Q: The target is an autophagy-related protein: MFSRSKSSKSSSASMTKEFKERVPLEERKQQSKNILTKYPTSVPIYIDSSSMSKVIDKPKFVIPDGFTIGQLMISIRMRMKMNPATALFIFIDNHLIPVTKVISSMYESHKDEDGFMYICCSEENTFG

The starting antibody Fv, with heavy (HC) and light (LC) chains each numbered sequentially, is: VH: QVQLVESGGGLVKPGGSLRLSCAASGFTVSSSEMSWVRQAPGKGLEWVGRILVIFGEETTDYAAPVKGRFTFSRDDSKNTLYLQMSSLKTEDTALYYCTTPRSRRGESPTKVEYWGQGTLVTVSS VL: DIQMTQSPSSLSASVGDRVTITCRASQSINGALNWYQQKPGKAPKFLIYAIDNLAGGVPSRFRGSGSGTDFTLTISSLQPEDFATYYCQQDLFPSSTFGQGTKVEIK

The predicted pose of the binder on its target:
């Protein structure tokens, strides 16, 4: 079930900012560590859907580290029941990420100090 | 050292049932993506199905010809993946492989796949 | 279902030749295209994932390319150990499909 996100798109990533302000760093580190311990071949990600027309209500996910961005995108579309005609774009550190990139490679390069990889979803191919 | 060993294949009549096992070592089955792929004698590869954890949930997906007849299950105490096959048909005759993808993390992440040796299922009158 | 069609079904080549195998998907697969090598009596070997990424331990003479629905495996200089059957696979979650295979034989 999606909850409606209000608020302006002030540089995007508003769910990420809220999460980091509400949950102290050491607690976030423990959350990601617990995921990695239980699922050693997956990675913890945080999906910021604040720029989407619908907001995902449970943004923390476990994704197999061998997935490509293309596979992740299809998984997100299915989870959110997105209309096939609606575009989906994936941004990490404000860069649009090609569909052929592998999650494990992106995780090693872009994981936050808290151990989550933060992913911004948008219906437009520009971020910001 | 990752190793996969399939077993449980054999001769079965159409309409029968069989359970294949994929015993794993070197990694934990319950937390890993695993797949079954089959190959009929003299034919190409055919994907059968996949089990993985995604979005915090165990998810299973099956190829259309086997959906509703084949089911994954796991035994964590034996670190083994099972493929329960029912309502078997002659076209299910094949060598059945289990596979698991693995990613190396670190400075040069790469992907590999491990495959077992396969177990033969023959469905014949 | 997404169908994967390989061309050619078989080819003959000599050591040192450049070999090209194509794979066409019946619809877009968002770059989820893998390649496998299989020798008789052996399990398949994972070669390439996500169009152009070499799997661990695969020699650099293997290259993948393509976009949309059209994909290519190229072996830049065929070696004796490369005579085998090659399969493409679409792996667009949640399901997957293999192509019918391309047999590479000694000329």
């Amino acid at each position: 079930m999606f909850s409606r996100s209000k608020s302006s798109k002030s540089s995007s990533a508003s769910m990420t900012k809220e999460f980091k302000e509400r949950v102290p760093l050491e607690e976030r580190k423990q959350q990601s560590k617990n995921i990695l311990t239980k699922y050693p071949t997956s990675v913890p990600i945080y999906i910021d859907s604040s720029s989407m027309s619908k907001v995902i209500d449970k943004p923390k996910f476990v994704i197999p580290d061998g997935f490509t961005i293309g596979q992740l995108m299809i998984s997100i579309r299915m989870r959110m029941k997105m209309n096939p005609a609606t575009a989906l774009f994936i941004f990490i550190d404000n860069h649009l990420i090609p569909v052929t990139k592998v999650i494990s490679s992106m995780y090693e390069s872009h994981k936050d100090e808290d151990g989550f990889m933060y992913i911004c979803c948008s219906e437009e191919n520009t971020f910001g | 050292q990752v190793q996969l060993v399939e077993s449980g294949g054999g001769l079965v009549k159409p309409g029968g049932s069989l359970r294949l096992s994929c015993a794993a070592s070197g990694f934990t089955v319950s937390s890993s993506e695993m797949s079954w792929v089959r190959q009929a004698p003299g034919k190409g590869l055919e994907w059968v199905g996949r089990i993985l954890v995604i979005f915090g949930e165990e998810t299973t997906d099956y190829a259309a010809p086997v959906k509703g007849r084949f089911t994954f299950s796991r035994d964590d105490s034996k670190n083994t993946l099972y493929l329960q096959m029912s309502s078997l048909k002659t076209e299910d005759t094949a060598l059945y492989y289990c596979t698991t993808p693995r990613s190396r993390r670190g400075e040069s992440p790469t992907k590999v796949e491990y495959w077992g040796q396969g177990t033969l299922v023959t469905v014949s009158s | 279902d997404i169908q994967m069609t390989q061309s050619p079904s078989s080819l003959s080549a000599s050591v040192g030749d450049r070999v090209t195998i194509t794979c066409r998907a019946s619809q877009s697969i968002n770059g989820a295209l893998n390649w496998y090598q299989q020798k008789p009596g052996k399990a398949p070997k994972f070669l390439i994932y996500a169009i152009d990424n070499l799997a661990g331990g695969v020699p650099s003479r293997f290259r993948g390319s393509g976009s949309g629905t059209d994909f290519t495996l190229t072996i830049s200089s065929l070696q004796p150990e490369d005579f085998a059957t090659y399969y493409c696979q679409q792996d667009l979650f949640p399901s997957s499909t293999f192509g019918q295979g391309t047999k590479v034989e000694i000329k």

A: Every structure and binding change here is predicted by computation, not measured.

Q: What happens to binding when the binder carries HC S103→T in CDR-H3?

A: Binding probably improves. Threonine keeps serine's hydrogen bond to target D65 and also rests against that residue, plausibly through its extra methyl group. The swap is kept.

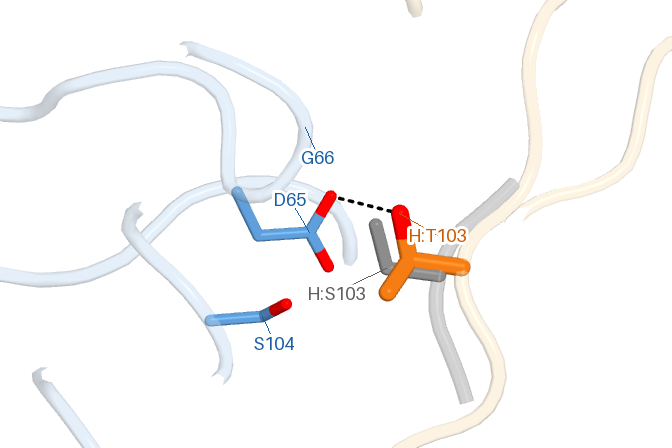
HC S103→T is shown near target D65, G66 and S104, with the old side chain gray, the new one orange and target residues blue. These views use one predicted model apiece and draw its polar contacts as dashes; the text follows the consensus of the predictions, so the two can differ.

Q: How would adding HC F55→W in CDR-H2 and LC N30→L in CDR-L1 change the interaction?

A: It is predicted to strengthen. Like phenylalanine, tryptophan lies against target F61, I63, S75, I76 and R79, with a backbone hydrogen bond to V62. Leucine retains contact with target G70 and adds I74. Either could bury more nonpolar surface, so neither gets sole credit. Both carry forward.

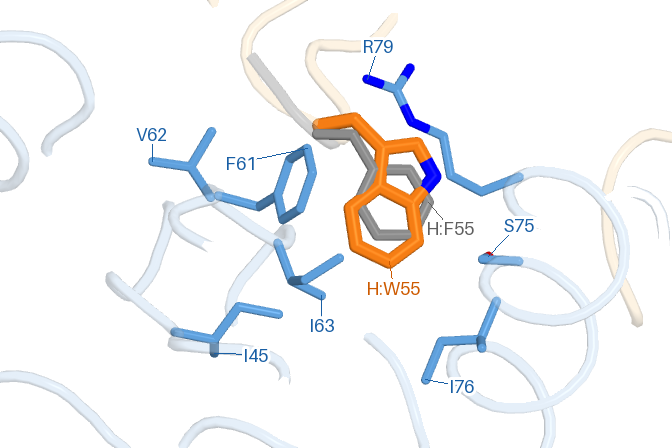
HC F55→W is shown among target F61, V62, I63, S75, I76 and R79.

Q: After LC A50→N in CDR-L2, does the binder attach better?

A: No, the prediction is about as before. Alanine sits against target T100, whereas asparagine only grazes T68 and V102. HC K111 also loses target G66, and LC Y49 loses target V102. The contacts don't explain why this costs so little. Alanine stays.

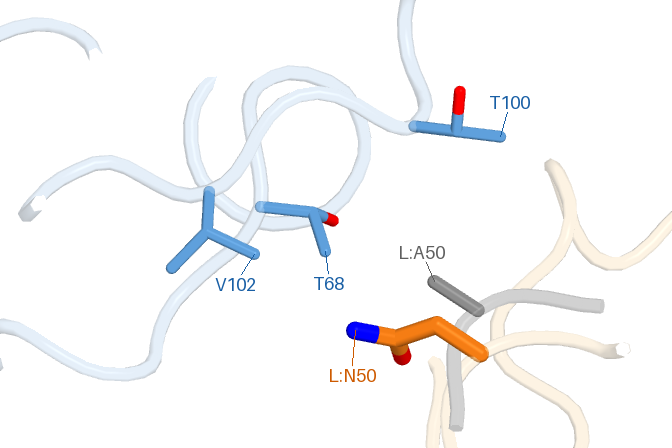
LC A50→N is shown beside target T68, T100 and V102.

Q: What happens with HC V53→I in CDR-H2?

A: Binding probably stays level. Both side chains lean on target Y39, and the extra carbon finds no new partner. The best design so far keeps valine.

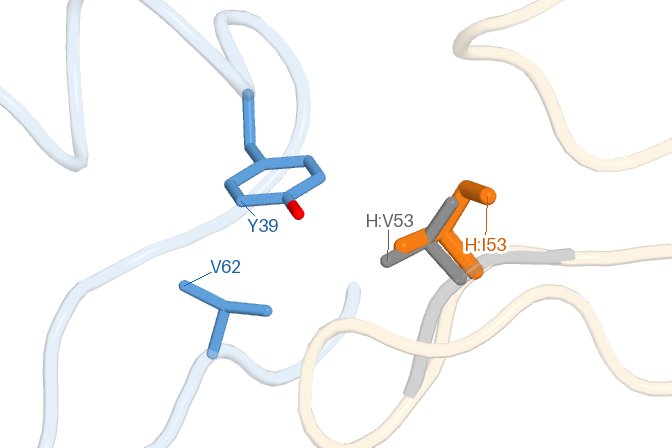
HC V53→I is shown with target Y39 and V62.

Q: How would HC E33→W in CDR-H1 and LC F93→Y in CDR-L3 change the interaction?

A: They are expected to strengthen it. Glutamate only brushes target F67, while tryptophan settles against G66 and F67. Tyrosine keeps phenylalanine's contacts with target F67, S75 and M78. Elsewhere, HC E57 loses its salt bridge to target R79, and HC R105 shifts its packing from target D65 to E108.

An aromatic ring plausibly suits target F67 better than a charge does, but this step doesn't separate the swaps. Both are kept.

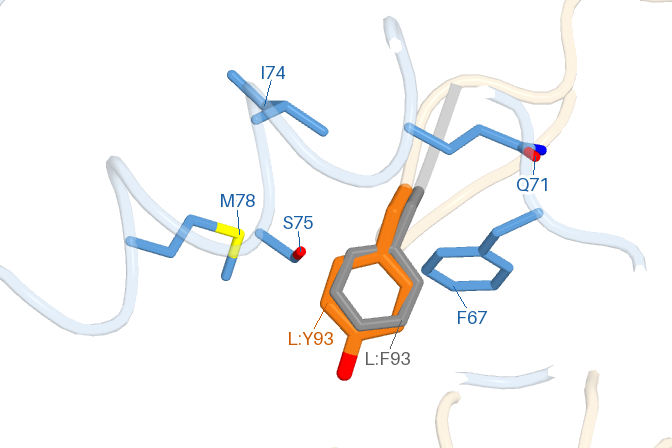
LC F93→Y is shown near target F67, S75 and M78.

Q: Does the binder attach better after HC G56→V in CDR-H2?

A: No, modelled binding is much the same. Glycine's backbone hydrogen bond to target Y39 gives way to valine's contacts with F61 and V62, and HC W33 reaches target P64. Gains and loss may cancel. Glycine stays.

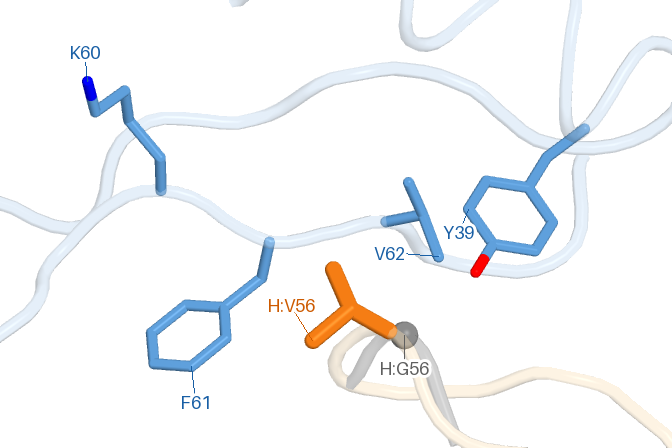
HC G56→V is shown beside target Y39, F61 and V62.

Q: What happens when the binder carries HC V53→R in CDR-H2?

A: Predicted binding stays level. Arginine touches target Y39, as valine and isoleucine do, suggesting that its hydrocarbon stem can stand in for them. The swap is not kept.

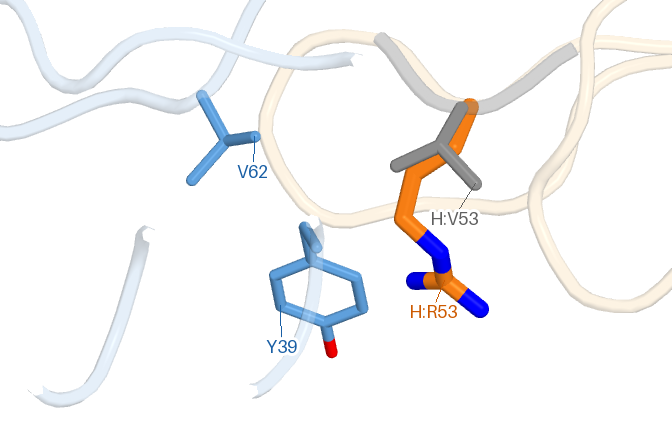
HC V53→R is shown with target Y39 and V62.

Q: How would HC S31→K in CDR-H1 and LC D91→Y in CDR-L3 change the interaction?

A: They are predicted to weaken it. Lysine rests on target Y39, which serine only skims. Tyrosine keeps the backbone hydrogen bond to target Q71 but replaces aspartate's side-chain bond with simple packing. HC W33 and HC P109 gain contacts, while HC R105 loses target E108 and LC A50 loses target T100.

The missing hydrogen bond may matter, as may a positive charge near target K38. Both swaps are dropped.

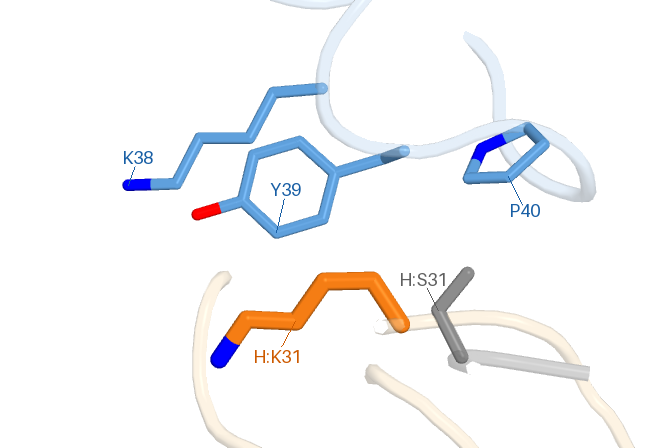
HC S31→K is shown near target K38, Y39 and P40.

Q: After HC I54→L in CDR-H2 and HC R105→S in CDR-H3, does it attach better?

A: No, it is expected to attach about as before. Leucine keeps target F67 but loses I63 and P64. Serine gives up arginine's salt bridge to target D65, hydrogen bonds to the P40 and S42 backbone, and contact with E108. LC Y93 also leaves target F67 and S75. These losses leave the level result unexplained, and neither swap is kept.

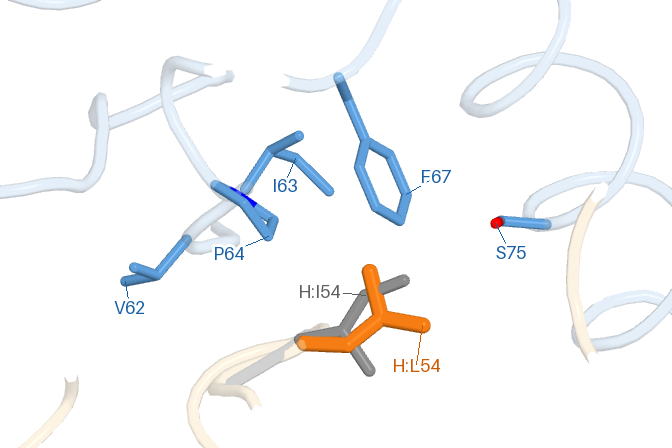
HC I54→L is shown with target I63, P64 and F67.

Q: What happens with HC I54→V and HC W55→R, both in CDR-H2?

A: Binding is predicted to deteriorate. The shorter valine loses target I63. Arginine keeps target F61, R79 and the V62 backbone bond, and adds a hydrogen bond to the S75 backbone, but it loses I47, I63 and I76. Reduced hydrophobic burial and repulsion from target R79 are plausible causes, though neither swap is tested alone. The best design so far stands.

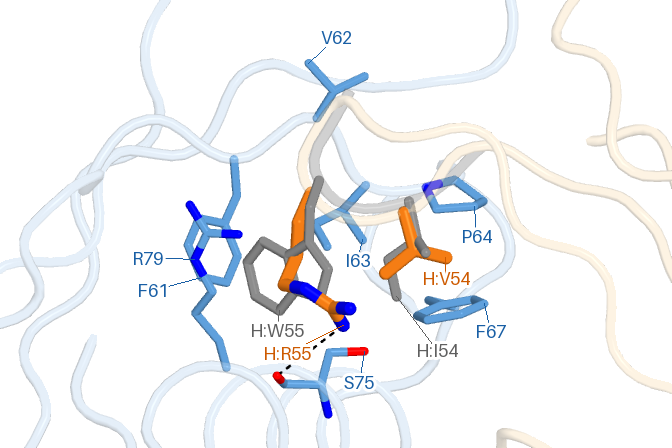
HC W55→R and HC I54→V are shown among target F61, I63, P64, F67 and R79.

Q: How would HC P109→L in CDR-H3 and LC L92→W in CDR-L3 change the interaction?

A: The computed interaction weakens. Leucine reaches target E108, where proline has no lasting contact, but HC R105 loses E108 and its bonds to the target P40 and S42 backbone. Tryptophan simply keeps the contact with target I74. Replacing rigid proline might unsettle the loop, or tryptophan might be too bulky. Neither is kept.

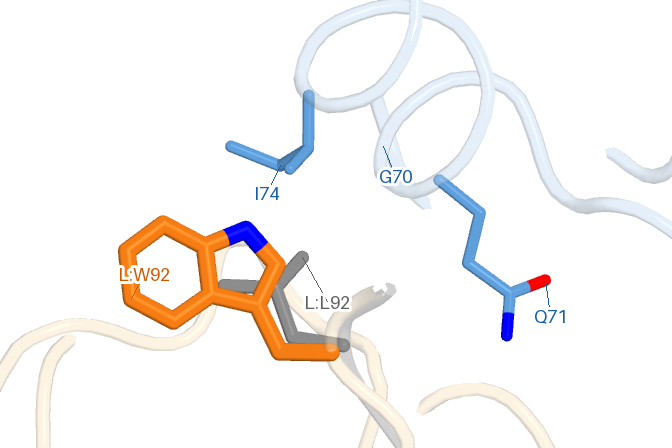
LC L92→W is shown beside target G70, Q71 and I74.

Q: Does it attach better when HC I54→L is paired with HC P109→A?

A: No, predicted binding is about as before. Leucine again loses target I63 and P64, and LC Y93 again leaves target F67 and S75. Alanine meets target S104 and S105, and HC W33 picks up target P64, perhaps compensating. The best design so far is unchanged.

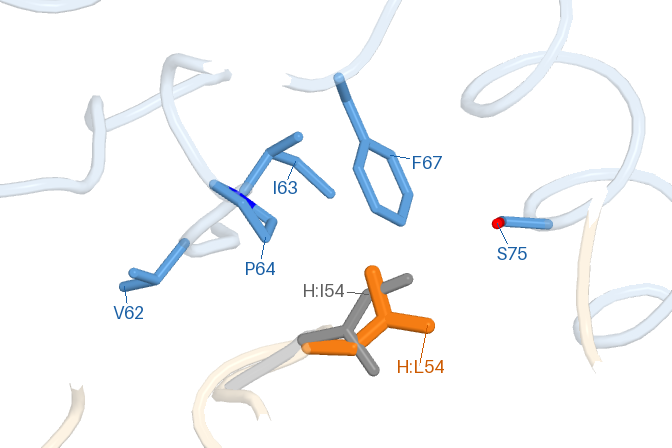
HC I54→L is shown near target I63, P64, F67 and S75.

Q: What happens with HC W33→E in CDR-H1 and HC K111→Q in CDR-H3?

A: Binding is expected to deteriorate. Returning to glutamate removes tryptophan's close fit against target G66 and F67. Glutamine loses lysine's packing and hydrogen bond at the target G66 backbone. Both loosen contact with the same loop, so either could be responsible. Both are dropped.

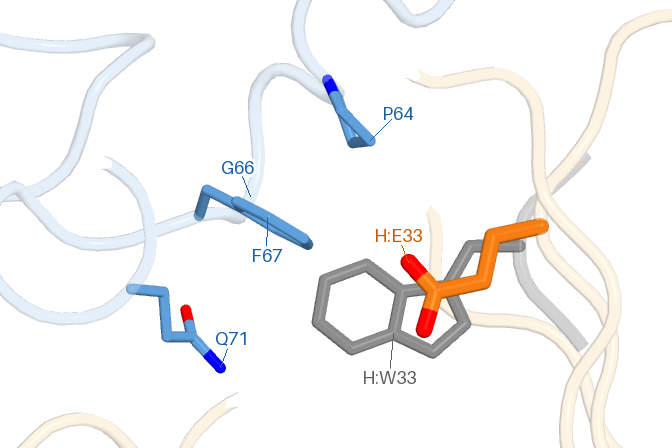
HC W33→E is shown with target P64, G66 and F67.

Q: How would LC L30→V in CDR-L1 and LC I51→N in CDR-L2 change the interaction?

A: They likely wouldn't change it. Valine keeps target G70 and trades I74 for V99, while asparagine touches target T100 as isoleucine does. LC G31 gains a backbone hydrogen bond to target T68, and LC A32 meets target Q71. This looks like an even exchange, and neither swap is kept.

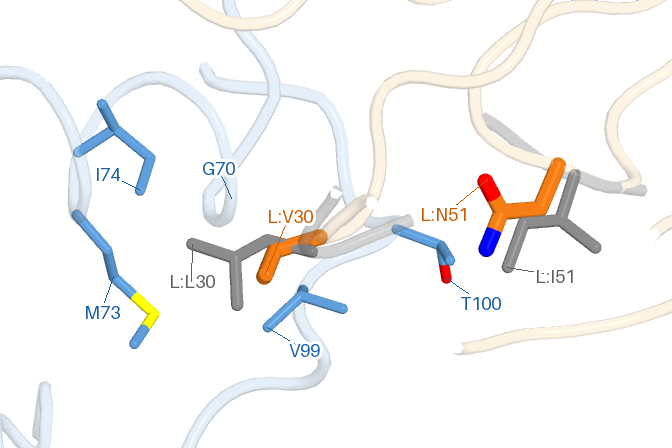
LC L30→V and LC I51→N are shown near target G70, I74, V99 and T100.

Q: Which design is best overall?

A: The one carrying HC E33→W, HC F55→W, HC S103→T, LC N30→L and LC F93→Y, which is predicted to bind far better than the start: VH: QVQLVESGGGLVKPGGSLRLSCAASGFTVSSSWMSWVRQAPGKGLEWVGRILVIWGEETTDYAAPVKGRFTFSRDDSKNTLYLQMSSLKTEDTALYYCTTPRTRRGESPTKVEYWGQGTLVTVSS VL: DIQMTQSPSSLSASVGDRVTITCRASQSILGALNWYQQKPGKAPKFLIYAIDNLAGGVPSRFRGSGSGTDFTLTISSLQPEDFATYYCQQDLYPSSTFGQGTKVEIK

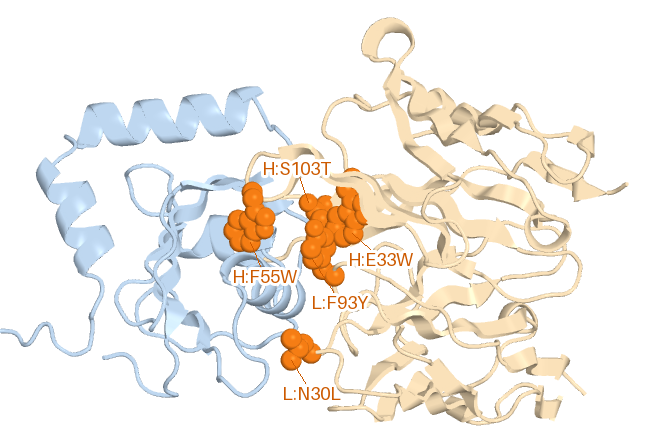
The final complex shows the target in pale blue, the binder in pale orange and the changed side chains as orange spheres.

Q: What does this target want from a binder?

A: The predictions favor aromatic and nonpolar cover: HC W55 against target F61, I63 and I76, HC W33 and HC I54 around target F67, LC Y93 over target F67 and M78, and LC L30 and LC L92 on target I74. The favored design also hydrogen-bonds through HC T103, HC K111 and LC D91 to target D65, G66 and Q71, respectively. Only threonine's benefit is isolated by a single swap.

HC position 53 appears tolerant, and HC R105 may matter less than its contacts suggest. With the caution that these swaps come in pairs, the predictions argue against charges at HC 33 and HC 55, giving up the side-chain hydrogen bonds of HC K111 and LC D91, and extra bulk at HC 109 and LC 92.